Mutating an antibody Fv against a bacterial FeS cluster biogenesis protein

The target is a bacterial FeS cluster biogenesis domain-containing protein: MHIQFTDEAGKLLDGLMADSGRSVLRLEYDTDDCGCGVHGVPLMRLDDKTDPADMHVESDRYTVVMNGEQSLFFRKNMTVEVFKGAFRLKSDEGILNPVISVKQVKEKAEVL

The starting Fv, numbered sequentially along each chain: VH: QVQLVQSGAEVKKPGASVKVSCKASGYTFTFSTMHWVRQAPGQGLEWIGKINPKDGSTHFNQKFEDRATLTVDRSTSTVYMELSSLRSEDTAVYYCAKMLSSALFYWGQGTTVTVSS VL: DIQMTQSPSSLSASVGDRVTITCRTSGNVVNRLAWYQQKPGKAPKLLIYNANYLKDAVPSRFSGSGSGTDYTLTISSLQPEDFATYYCQHSDSLTSTFGGGTKVEIK

Folding the sequences together gives this model.
């Protein structure tokens, strides 16, 4: 499984990583909207570390990880680009998420 | 298994050009950038530039921008590095290397280029 | 562009010594820093990526640490095969830069 970043996406992510001090990208499939696994959305988020159980997604730019059980919601070959100031996640087979906001990428998944 | 196999040693005169090849195997060629690094005798590593085989886009160290050219042949999974207007200071070992996670995980065996008058 | 200052440029050490090599960057590289080992006549070999991730099959006596602009490669107990030159490297979305190198020699 592979993910590429356009130069524009890389420049934007490099900046977000510098601002936050986090250098890992985590791919997530968010199902919170419907409570079922069929209608969720693929997302990406900054993280500061990996876990031993993580599945690694090959990338030349970044360390990219995900929950391996969610890999079915992604594609073998993916590209992240910038469109109208937000990220777009696409694959060989089409667009997986047309809008991933900079704000969403920056949010921590904090649980107290 | 990733392999990067480079063309053989070259001897050139000042003012000539050299073209070094790097044939990739063991991964999908268009999914990773290919980088070029050189090392003059007794010197450190010097990054020359990179090419994205998917779209052919390139970026160079400013030092080489006006003399270096990177191209790809997708049908043979091969990257070419051409350096023009050679000087004796260009005598070095030239490496191709595949990037992963912002690091050069896989290296070619190196190609010695000697520029002598 | 990020400039890389690697120190020392050379050091002499004995087998069993703890060796520390530093790499200072001109701006925050956010742990996107790699360490390489190179022996004469050989291509460089990646040891550590993303500041502190050990590449598979690299001995655990090698470790990376640091953040922001200051990074360190440590060899906890120097072995005969560790006499080599070490390089740090940073890559951003466009370019890449190597440090000047540190030659580790037998005392």

All structures and binding effects here come from computation, not experiment.

What does VH S32D + S102T do to the starting design?

Result: Predicted affinity falls. VH D32 gains a hydrogen bond to target H2 but brings negative charge near target D60, a likely repulsion. VH T102 keeps its main-chain bond to D60 but loses serine's additional bond to the target R61 backbone. The starting design remains the parent.

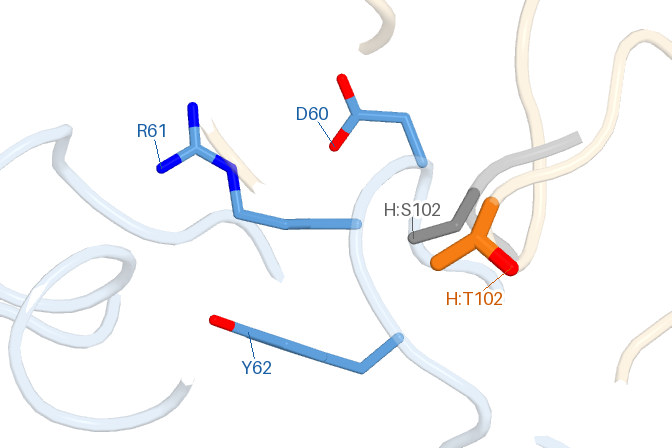
VH S102T beside target D60, R61 and Y62, with the old side chain gray, the new one orange and the target blue. These views use one predicted model apiece and draw its polar contacts as dashes; the description keeps to bonds found in a majority of the models.

How does VH M99Q + S101N fare?

Result: Predicted binding is stronger, and this becomes the parent. VH M99 only rested against target D60, whereas glutamine's amide also hydrogen-bonds to its backbone. VH N101 keeps serine's main-chain bonds to target S59 and D60. The added polar contact may help, though neither mutation is tested alone.

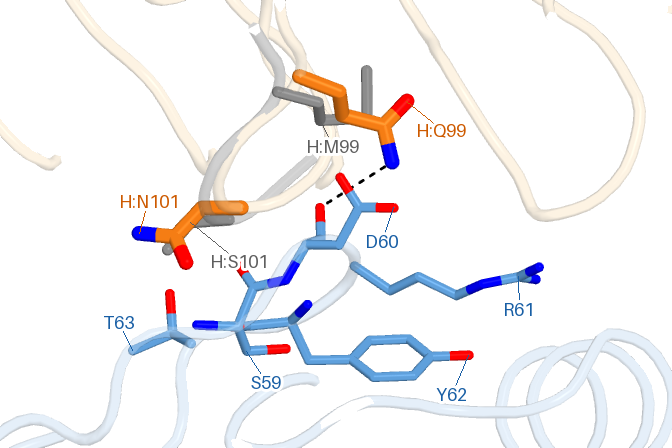
VH M99Q and S101N with target S59, D60 and R61.

What about VH T30Q + S32R?

Result: Predicted affinity drops sharply, and no reliable complex is modelled. In the parent, the VH T30 backbone bonds to target Q4, while VH S32 only grazes target D60. Larger side chains may not fit here, but that is a guess.

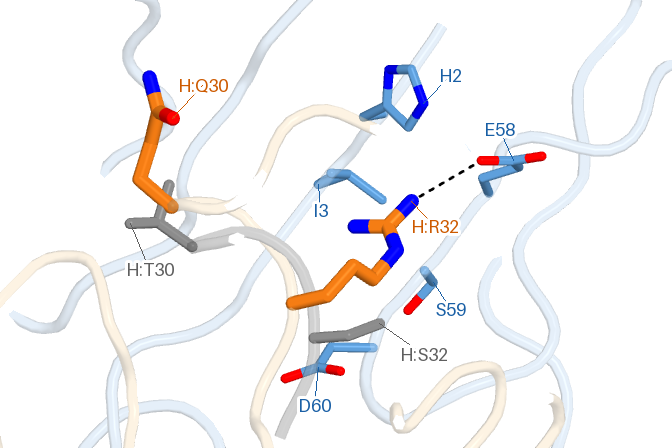
VH T30Q and S32R near target H2, E58 and D60.

Does VH H59R + VL N50S change anything?

Result: Predicted affinity is about the same, and the parent stays. VH R59 gives up histidine's hydrogen bond to target D7 and sits near the similarly charged target K11. VL S50 loses asparagine's bond to target T63. The contacts do not explain why this costs so little.

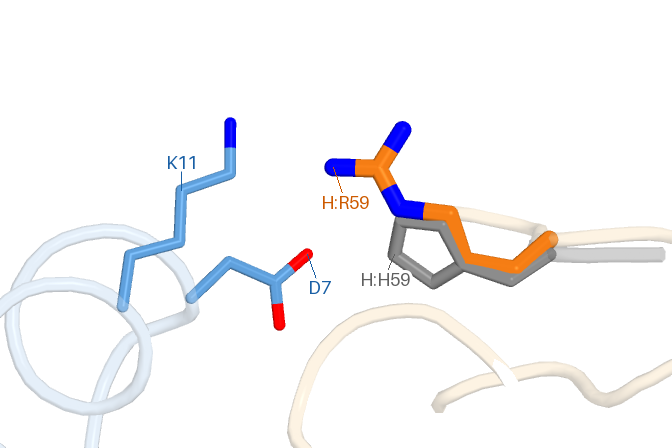
VH H59R with target D7 and K11.

What happens with VH Q99E + N101S?

Result: Predicted binding is much weaker. VH E99 cannot donate glutamine's hydrogen bond to the target D60 backbone, and it sets one carboxylate against another. VH S101 preserves the main-chain bonds to target S59 and D60, so the charge is the likelier cause.

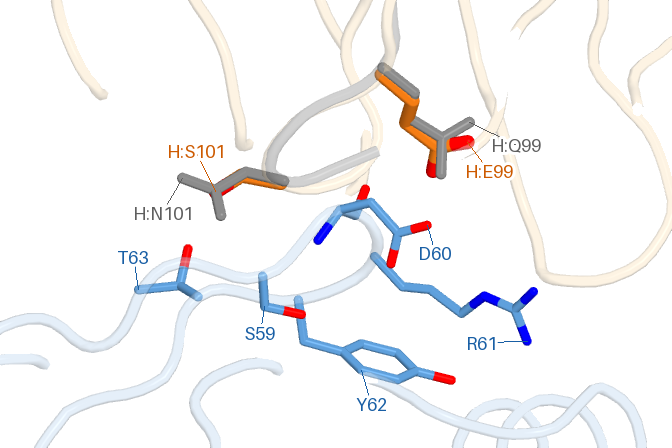
VH Q99E and N101S with target S59, D60 and R61.

How about VH L100S + VL L94S?

Result: Predicted affinity is essentially unchanged, so the parent is kept. VH position 100 trades packing on target E58 for a hydrogen bond to the target S59 backbone, while VL position 94 loses its contact with target K11. VH N101 gains contacts with target Y62 and T63, but bonds to target Q4, D7 and T79 disappear. Gains and losses may cancel.

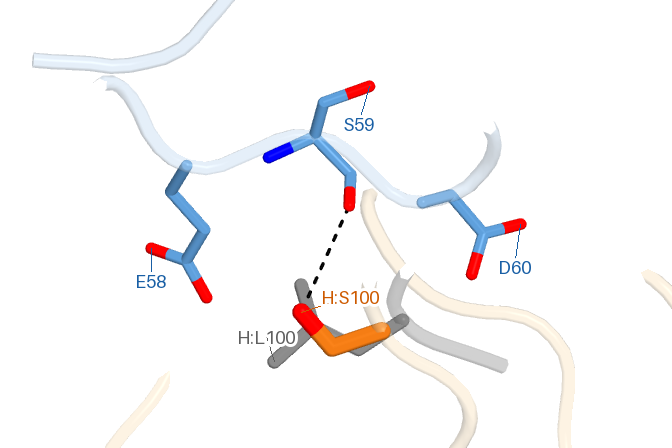
VH L100S with target E58, S59 and D60.

Where does VH N101G + S102N lead?

Result: The pair is expected to reduce affinity greatly, and the binding pose becomes uncertain. In the parent, these CDR-H3 residues pair with the backbone of target S59, D60 and R61. Flexibility at VH 101 or bulk at VH 102 could upset that pairing.

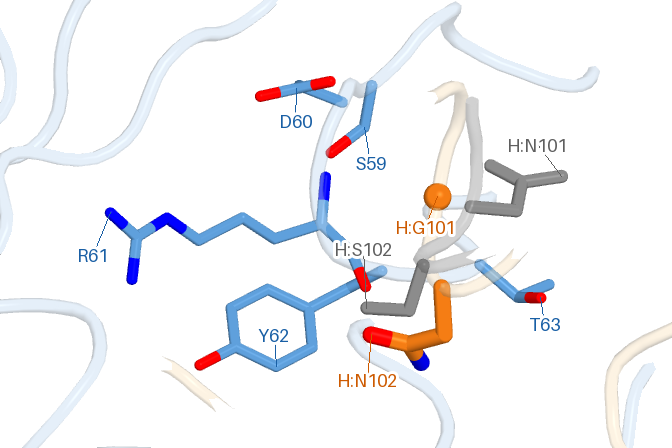
VH N101G and S102N, laid onto the parent's pose, beside target S59, D60 and R61.

What is the effect of VH S57N + VL S93A?

Result: Predicted affinity rises, making this the new parent. VL A93 gives up serine's side-chain hydrogen bonds but keeps its backbone bond to target D14 and packs against target G10 and K11. A methyl group may suit this helix surface better than a hydroxyl. VH N57, like the serine before it, only brushes target D7, and its share of the gain is unknown.

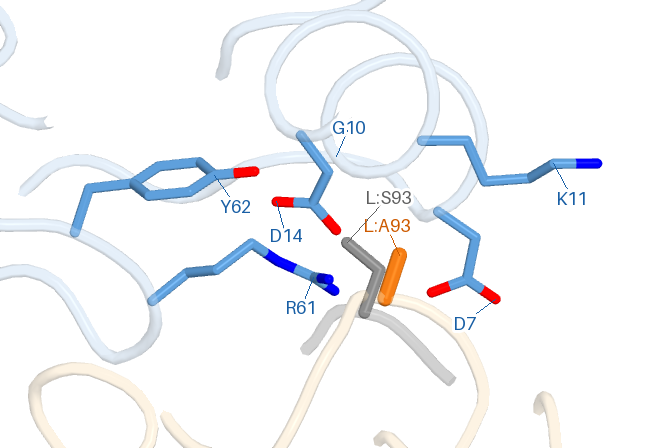
VL S93A with target G10, K11, D14 and R61.

How does VL Y53R + D92I compare?

Result: Predicted affinity is lower. VL Y53 lightly touched target V24, T50 and T63, while arginine finds no lasting partner. VL I92 packs on target D14, but VL R32 stops packing there and VL A93 loses target G10. The new contact may come at its neighbours' expense.

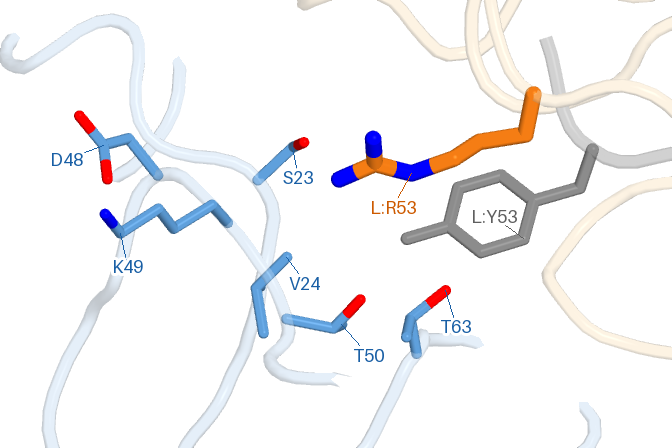
VL Y53R near target V24, T50 and T63.

And VH F31N + H59N?

Result: Predicted binding weakens. VH F31 packed on target H2 and N77. Asparagine hydrogen-bonds to both, reaching H2 through its backbone, but offers less nonpolar surface. VH N59 loses the bond to target D7, although VH N57 picks one up. More hydrogen bonds need not mean a better design.

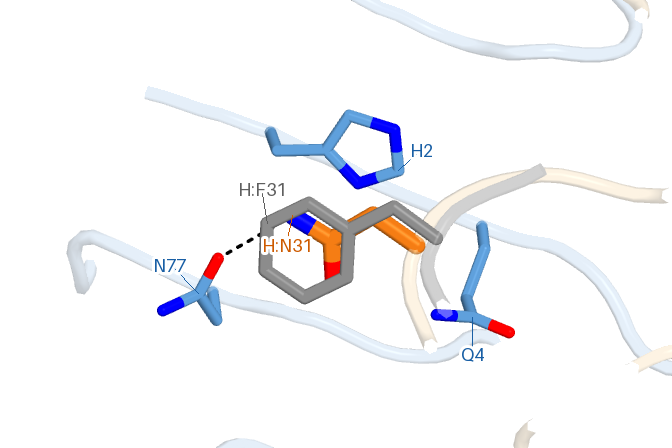
VH F31N with target H2, Q4 and N77.

What comes of VH S102G + VL R32Q?

Result: These mutations are expected to enhance affinity, and both pass into the new parent. VH G102 keeps the main-chain bonds to target D60 and R61 without a side chain. VL Q32 replaces a salt bridge to target D14 with a neutral hydrogen bond. VH Q99 gains another bond to D60 and VL Y53 packs on target T50, so the smaller residues may let the Fv settle closer.

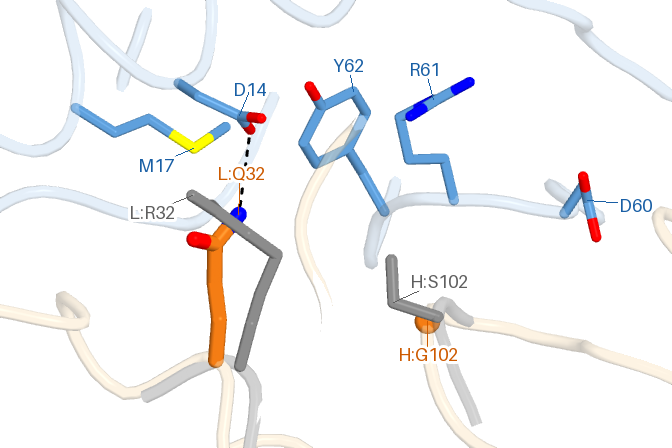
VH S102G and VL R32Q with target D14, D60 and R61.

What does VL N52K + D92P do?

Result: Predicted affinity declines. VL K52 only skims target D48, where asparagine had no stable contact. VL P92 removes a negative charge near target D14 and packs on target R61 and Y62. However, VL A93 loses target G10, and bonds to target D7 and T63 vanish, perhaps because proline reshapes CDR-L3.

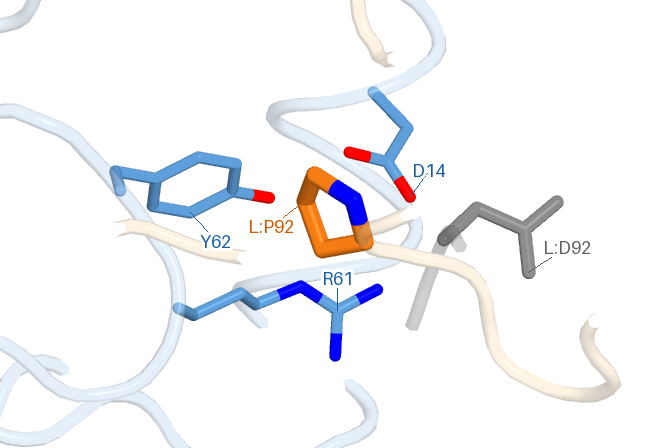
VL D92P with target D14, R61 and Y62.

Does VL V29I + K55E matter?

Result: Predicted binding is weaker. Neither position makes a lasting target contact before or after mutation, so the contacts offer no explanation.

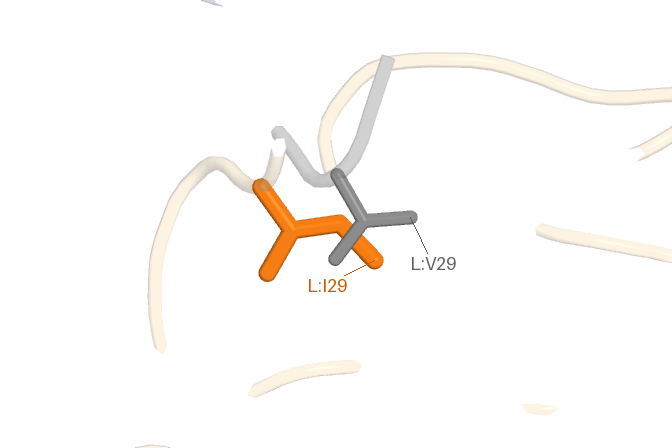
VL V29I, with no target residue close enough to draw.

How does VH K54S + VL D92P perform?

Result: Predicted affinity goes down. VH K54 hydrogen-bonded to target Q4 and T79, which the short serine does not reach. VL P92 again packs on target R61, while VL A93 loses target G10, K11 and D14. Every replacement of VL D92 has coincided with lost A93 packing, suggesting that the aspartate supports the loop despite its charge.

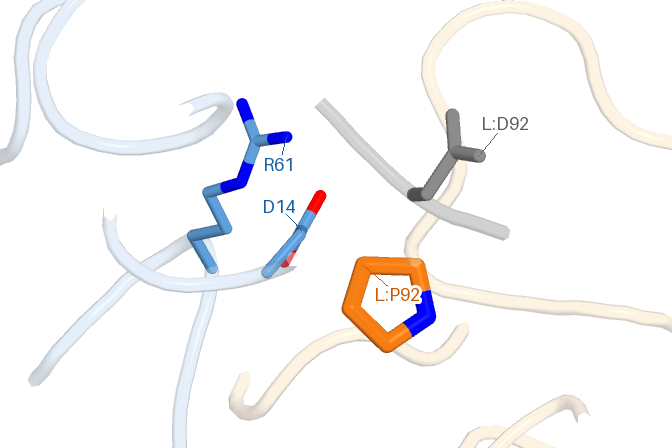
VL D92P with target D14 and R61.

What about VH F31Y + N101S?

Result: The design is expected to have reduced affinity. VH Y31 still packs on target H2 and adds a backbone bond to it, but swaps packing on target N77 for a hydrogen bond, as asparagine did. VH S101 retains its main-chain bonds, while VH Q99 loses one bond to target D60. Either mutation could be responsible.

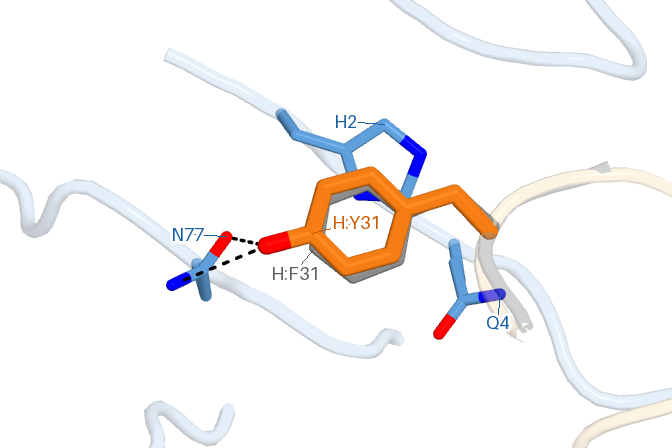
VH F31Y with target H2, Q4 and N77.

What follows from VH T33Y + VL N31E?

Result: Predicted affinity is far lower. VH T33 held target D60 through both backbone and side chain. Tyrosine loses both bonds and reaches target D7 instead, and VH Q99 also loses a bond to D60. VL position 31 barely meets the target either way, so disruption around D60 is the likelier cause.

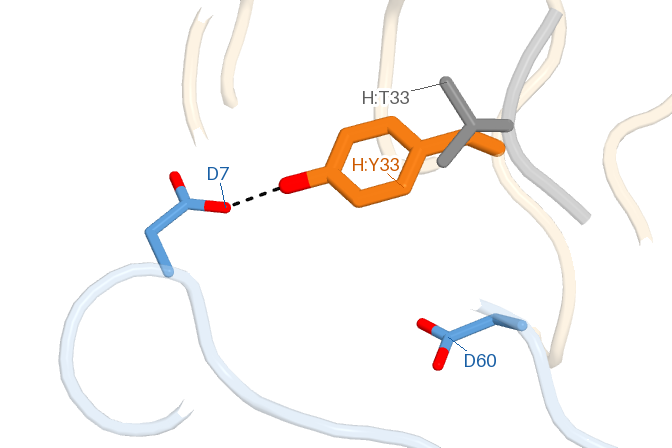
VH T33Y with target D7 and D60.

The best design carries VH S57N + M99Q + S101N + S102G and VL R32Q + S93A. Its interface is confidently modelled, and its predicted binding is much stronger than that of the starting Fv.

Its sequence is: VH: QVQLVQSGAEVKKPGASVKVSCKASGYTFTFSTMHWVRQAPGQGLEWIGKINPKDGNTHFNQKFEDRATLTVDRSTSTVYMELSSLRSEDTAVYYCAKQLNGALFYWGQGTTVTVSS VL: DIQMTQSPSSLSASVGDRVTITCRTSGNVVNQLAWYQQKPGKAPKLLIYNANYLKDAVPSRFSGSGSGTDYTLTISSLQPEDFATYYCQHSDALTSTFGGGTKVEIK

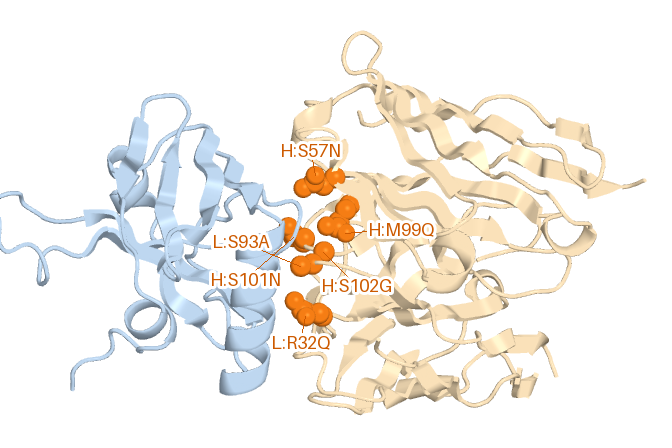
The final complex, with the target pale blue, the binder pale orange and the mutated side chains as orange spheres.

For this target, the predictions favor neutral hydrogen-bonding partners around the S59 to R61 loop: VH T33 and Q99 on D60, with VH N101 and G102 pairing backbone to backbone. Along the target helix from G10 to A18, they favor compact nonpolar residues at VL V30 and A93, plus the VL Q32 amide at D14. On the target strands, they favor VH F31 packing against H2 and N77, and the long VH K54 reaching Q4 and T79.

They argue against acidic residues near target D60, bulky replacements at VH 32, 33 and 102, polar replacements for VH F31, and isoleucine or proline at VL 92. Because mutations always came in pairs, each single-position preference remains an inference.